Q: The target is a DUF5655 domain-containing protein from Cupriavidus: MKLPKSFTRPHVPCDAAARATLHRDASRVLRRVAGDLSLRQRDFTIQARRQHRHKVEVFSLQTDSLCFEIAHAADRSTAKVSFRTCKGRDDLTGGRDNMVPLNAIGSQEGYADLLTTLRVVAGRRG

The starting design is a 65-residue minibinder: NYYSESSKKKAEYLEEGLHIIETSKSKEEAQKKLEKIMKEIEKAGMKNFLYFFVFVVSNYLALKN

Where do they meet?

A: The binder's third helix lies against a largely hydrophobic target surface around Phe83, Val100 and Leu114. Its first helix meets a target helix bearing Asp113, Thr117 and Val120, and reaches Arg124 just beyond. Throughout, residues numbered up to 65 are the binder's and higher numbers are the target's. All the structures and outcomes here are model predictions, and none comes from an experiment. Each round starts from the baseline, the best design so far.

Q: What happens with L18A and F49W?

A: Leu18, in the first helix, touches the target's Arg124, while Phe49, in the third, touches Asp113 and hydrogen-bonds to it through the backbone. The pair is predicted to impair binding severely. The model cannot place this binder reliably, so there are no new contacts to interpret, and either replacement could be responsible.

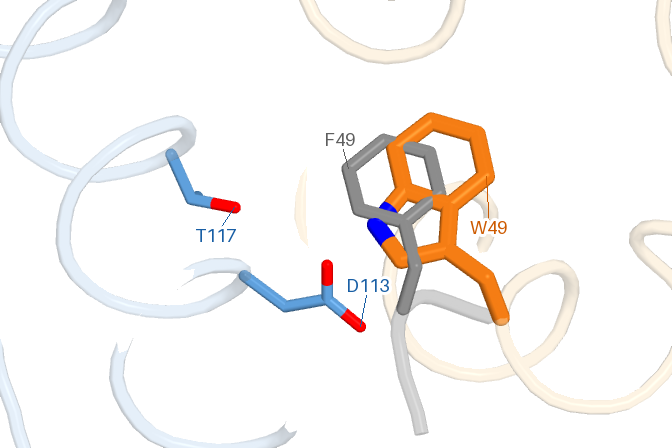
F49W near Asp113 and Thr117, with the old side chain gray, the new one orange and target residues blue. The close-ups each come from a single predicted structure, whose polar contacts are dashed; the text follows the consensus of the predictions, so the two can differ.

Q: And V56A?

A: Val56, in the third helix, rests against the target's Phe83 and Val121. The replacement is predicted to be neutral, so the baseline stays. Alanine keeps only Phe83, and the binder shifts, bringing Phe55 against Ser82, which may compensate.

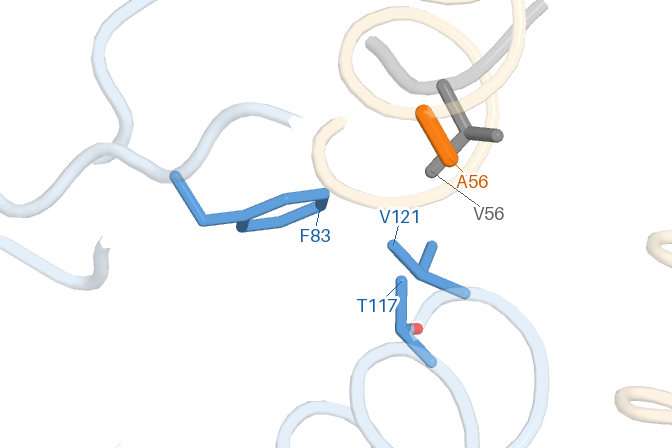
V56A with target Phe83, Thr117 and Val121.

Q: What about F55M with N59H?

A: Both lie in the third helix, where Phe55 touches Phe83 and Asn98, and Asn59 hydrogen-bonds to Asn98. This pair is predicted to improve binding and becomes the baseline. Met55 keeps both partners and adds Val100, while His59 meets Phe83 and Gly94 and hydrogen-bonds to Thr85. Flexible methionine and a polar ring may fit the target's strand more closely, though the credit belongs to the pair.

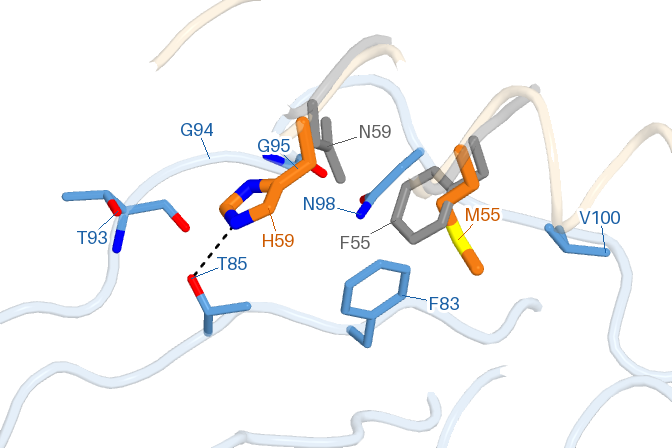
F55M and N59H with target Phe83, Thr85, Asn98 and Val100.

Q: How do Y2S and F49E fare?

A: Tyr2, in a loop, has no lasting target contact, and Phe49 lies against Asp113. The variant scores far below the baseline and has no reliable placement. Glutamate may be repelled by the acidic Asp113, but its effect is not isolated.

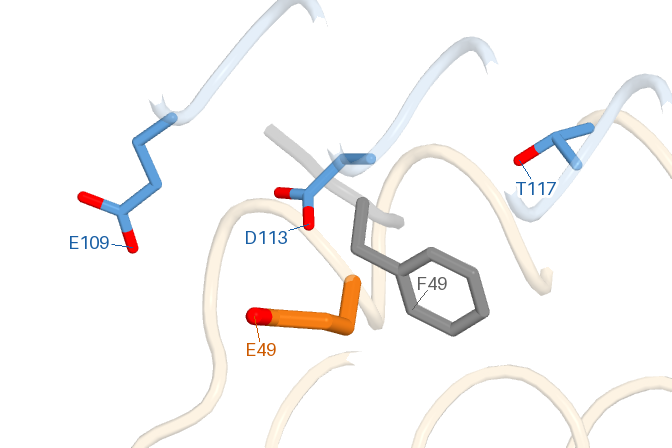
F49E with target Glu109, Asp113 and Thr117.

Q: What does Y2V do alone?

A: Tyr2 has no steady partner to lose, and the variant scores level with the baseline. Valine finds no partner either. That tolerance points toward F49E as the likelier problem in the previous round.

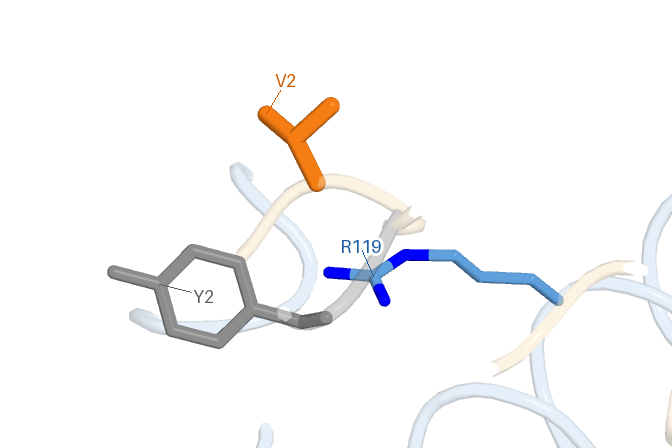
Y2V near target Arg119, with the old binder laid onto the new pose.

Q: And F52M with M55V?

A: Phe52, in the third helix, contacts Asp113, Leu114 and Thr117, while Met55 contacts Phe83, Asn98 and Val100. Predicted binding is about unchanged, and neither replacement is kept. Met52 touches Val100 and Thr117, and Val55 touches Val81 and Asn98, so the hydrophobic packing seems to be redistributed at little cost.

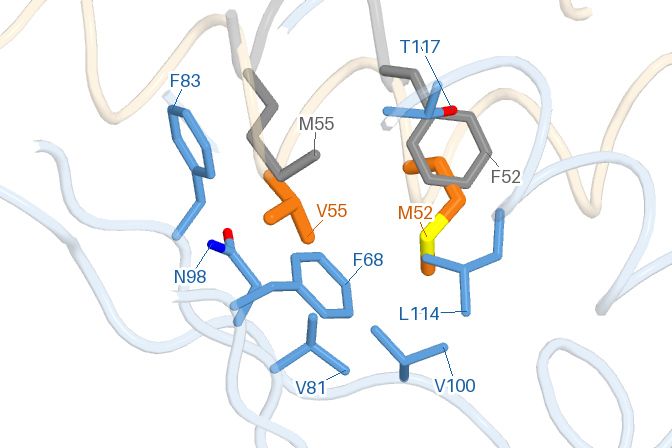
F52M and M55V with target Val81, Asn98, Val100 and Thr117.

Q: What about F52V?

A: Phe52 again starts against Asp113, Leu114 and Thr117. By the model, this variant is much less likely to bind. Valine retains only Thr117, and elsewhere Glu15 loses its salt bridge to Arg124 and Tyr51 leaves Val100. A short, branched side chain probably cannot fill the space that phenylalanine or methionine reaches.

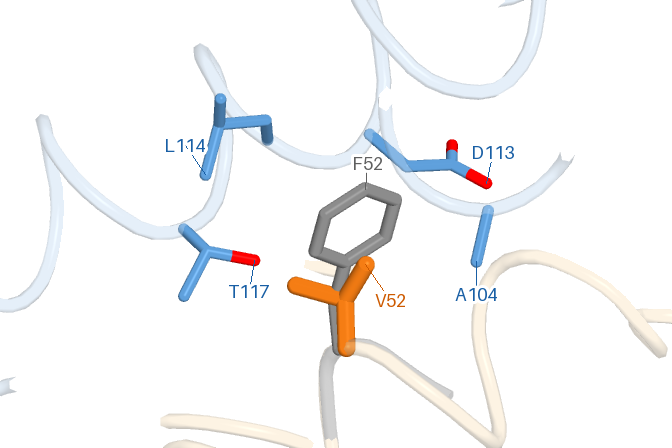
F52V with target Asp113, Leu114 and Thr117, the old binder laid onto the new pose.

Q: What comes of L18I and H19D?

A: In the first helix, Leu18 touches Arg124, while His19 has no steady partner. The pair scores above the baseline and is carried forward. Ile18 preserves the packing, and Asp19 forms a salt bridge to Arg124, joining Glu15 and Glu22. Extra negative charge around this arginine is a plausible reason, although isoleucine may contribute.

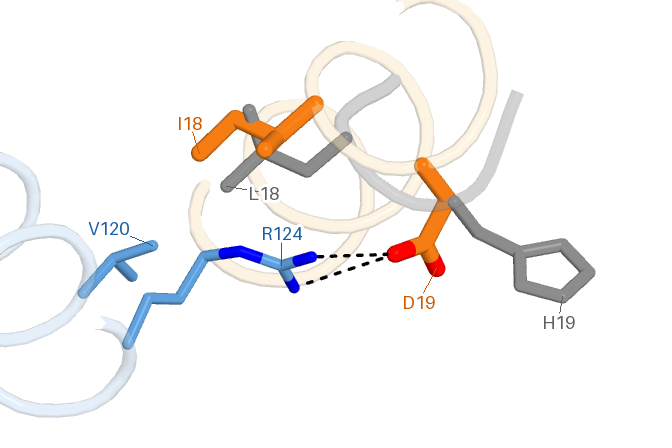
L18I and H19D with target Val120 and Arg124.

Q: And Y51P?

A: Tyr51, early in the third helix, lies on Val100 and Pro101. The replacement is predicted to be beneficial and joins the baseline. Proline touches only Val100, and the hydrogen bonds from Asn48 and Phe49 to Asp113 disappear, so the contacts do not explain the gain. Proline is often tolerated near a helix's start and might stiffen it usefully.

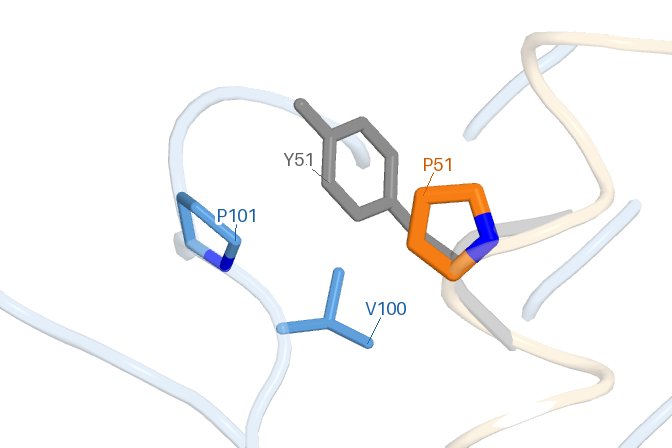
Y51P with target Val100 and Pro101.

Q: How do E22W and M55W fare?

A: Glu22 forms a salt bridge to Arg124, and Met55 now touches Ser82, Phe83 and Val100. Together the replacements are predicted to be deleterious. Trp22 only grazes Arg124. Trp55 spreads widely, reaching Val81, Leu114 and Thr117 and hydrogen-bonding to the Asn98 backbone, but Pro51 and Phe52 lose Val100. Crowding or the missing salt bridge may outweigh the added contacts.

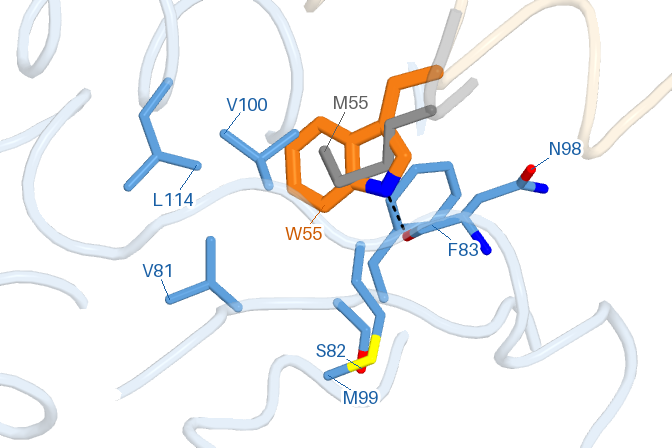
M55W with target Val81, Phe83, Asn98, Val100 and Leu114.

Q: What about F52N with H59G?

A: Phe52 sits among Val100, Ile105, Asp113 and Leu114, while His59 lies along Phe83, Arg84 and Thr85. The result scores far below the baseline. Asn52 merely brushes the target, and Gly59 makes no lasting contact. Asparagine probably suits this hydrophobic patch poorly, and glycine both removes the Thr85 hydrogen bond and may loosen the helix.

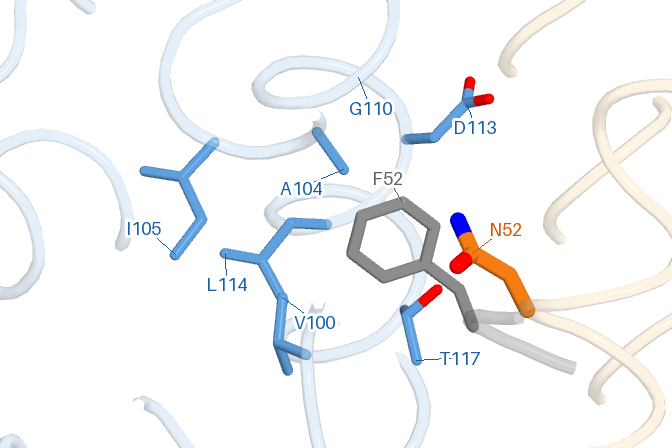
F52N with target Val100, Ile105, Asp113 and Leu114.

Q: And M55F with H59N?

A: Met55 touches Ser82, Phe83 and Val100, and His59 hydrogen-bonds to Thr85. Restoring the starting residues is predicted to impair binding greatly. Phe55 keeps those partners and adds Asn98, but Asn59 touches Phe83 and Gly95 without reaching Thr85, and Pro51 loses Val100. This supports the methionine and histidine pairing without separating their roles.

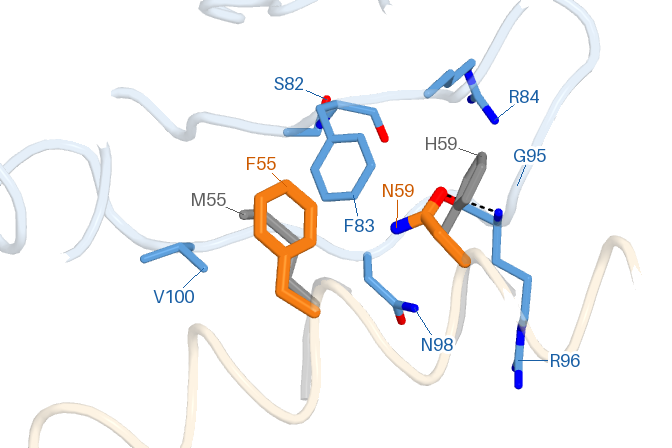
M55F and H59N with target Ser82, Phe83, Gly95 and Asn98.

Q: What do S58H and A62Q do?

A: Late in the third helix, Ser58 touches Asn98 and Ala62 grazes Leu92. The pair is predicted to be neutral and is not kept. Both new side chains reach Asp97, glutamine with a hydrogen bond. Polar contacts on this target loop may offer little over contact with water.

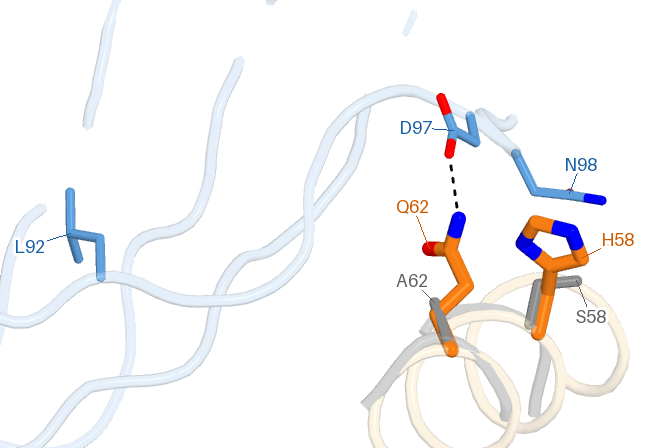
S58H and A62Q with target Leu92, Asp97 and Asn98.

Q: And A11L with A62M?

A: Ala11, in the first helix, skims Thr116 and Val120, as Ala62 does Leu92. By the model, the variant is about as likely to bind as the baseline, which stays. Leu11 settles against Val120, while Met62 hardly reaches Thr93, suggesting that both positions are peripheral.

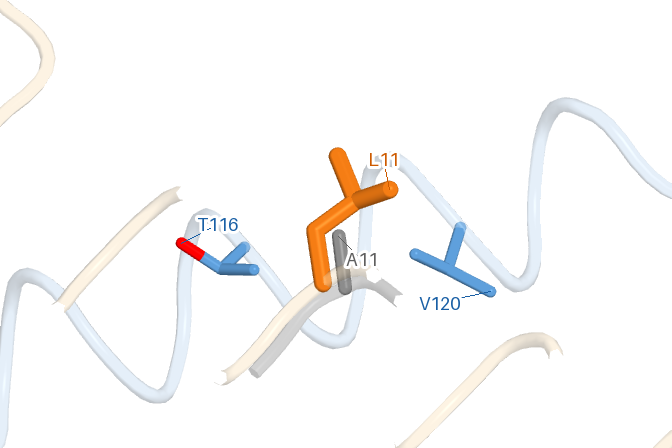
A11L with target Thr116 and Val120.

Q: What happens with P51Y and H59N?

A: Pro51 touches Val100, and His59 contacts Phe83, Arg84 and Thr85. This variant scores below the baseline. Tyr51 keeps Val100 and the hydrogen bonds to Asp113 return, while Asn59 bonds to the Phe83 backbone but loses Arg84 and Thr85. Both replacements undo earlier changes, so either could account for the drop.

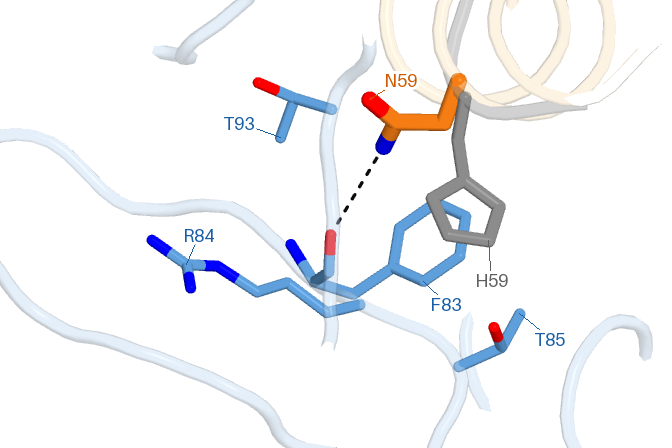
H59N with target Phe83, Arg84 and Thr85.

Q: How about K10A and E22D?

A: In the first helix, Lys10 forms salt bridges with Glu109 and Asp113, and Glu22 with Arg124. The predicted effect is neutral, leaving the baseline in place. Ala10 loses its bridges, Asp22 keeps its own, and hydrogen bonds appear from Tyr3 to Gln108 and from Ser7 to Thr116. These may compensate, or the lysine's bridges may be worth little.

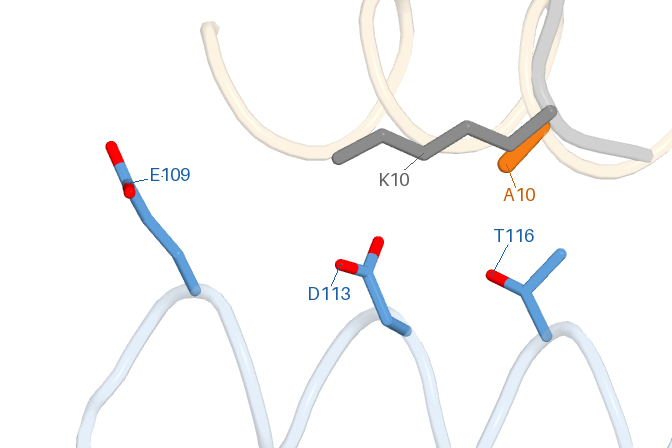
K10A with target Glu109, Asp113 and Thr116.

Q: And Y2P with G17A?

A: Neither Tyr2 nor Gly17, in the first helix, steadily touches the target. The variant scores about the same and is set aside. The new residues also stay off the interface, which probably explains the indifference.

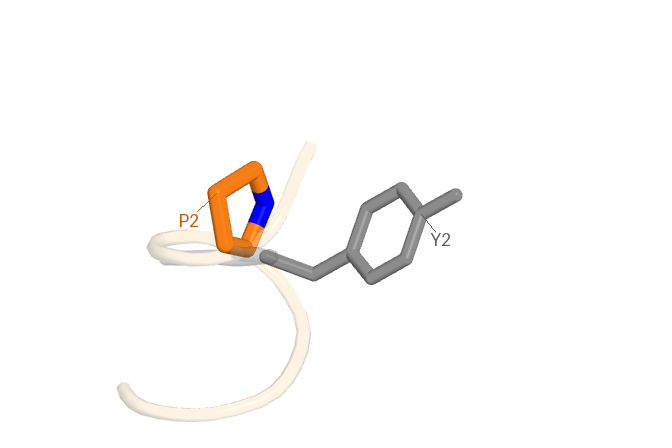
Y2P, with no target residue close enough to be drawn.

Q: What about S7T with M55I?

A: Ser7, in the first helix, grazes Thr116, and Met55 lies on Ser82, Phe83 and Val100. The model finds this design less likely to bind. Thr7 still only grazes Thr116, whereas Ile55 touches Phe83 and Asn98, and both it and Pro51 lose Val100. Position 55 seems the likelier cause, but branching alone is a doubtful explanation, since valine is tolerated there alongside F52M.

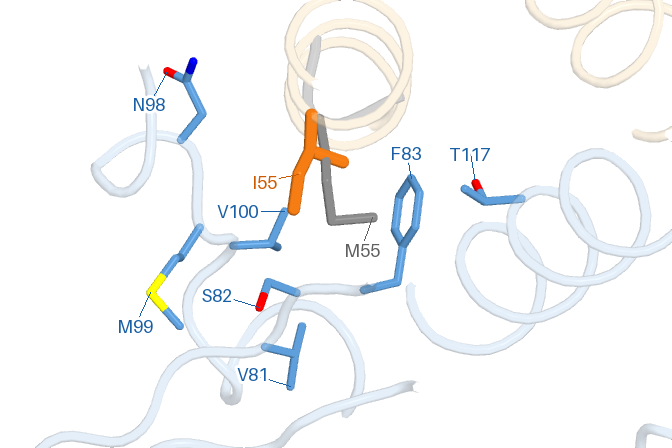
M55I with target Ser82, Phe83, Asn98 and Val100.

Q: And A11W?

A: Ala11 has only glancing contact with Thr116 and Val120. The replacement is predicted to be neutral and is not adopted. Tryptophan lies against Thr116, Arg119 and Val120, but as with leucine, extra packing at this edge appears to add little.

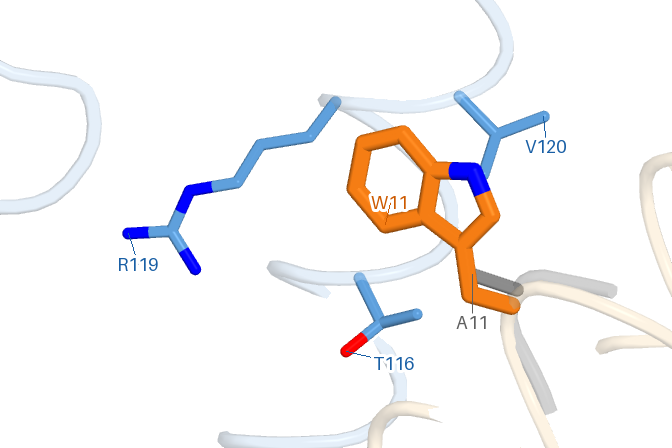
A11W with target Thr116, Arg119 and Val120.

Q: Which design is best overall?

A: The one carrying L18I, H19D, Y51P, F55M and N59H scores far above the start, and its interface is confidently predicted. Its sequence is: NYYSESSKKKAEYLEEGIDIIETSKSKEEAQKKLEKIMKEIEKAGMKNFLPFFVMVVSHYLALKN

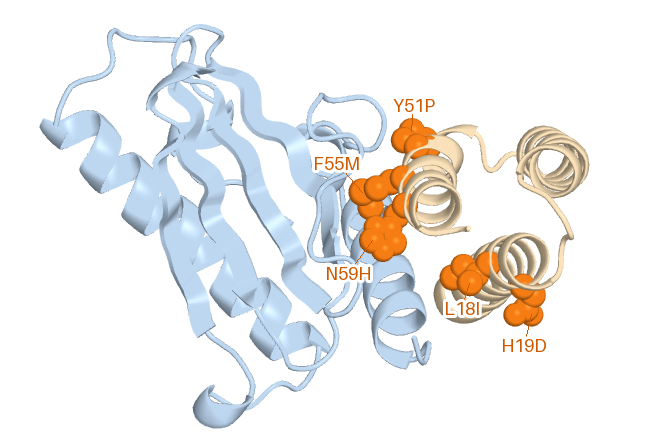
The final complex, with the target pale blue, the binder pale orange and side chains that differ from the start as orange spheres.

Q: What does this target want from a binder?

A: The predictions favor a third helix that fits the hydrophobic surface closely. That means phenylalanine at 52, reaching Val100 and Leu114, with methionine at 55 over Phe83 and histidine at 59 hydrogen-bonding to Thr85. Methionine at 52 is tolerated together with valine at 55, and proline is preferred to tyrosine at 51. On the first helix, they favor acidic residues at 15, 19 and 22 around the target's Arg124, with an aliphatic side chain at 18 beside it.

They disfavor short side chains at 52, and every variant that gives up His59 scores lower, though always with a second replacement. Keeping Phe49 looks prudent on similarly paired evidence. Added bulk at 11, 58 and 62 brings no predicted gain, and the variant with tryptophan at 22 and 55 scores lower despite its wider reach, so more contact alone is a poor guide.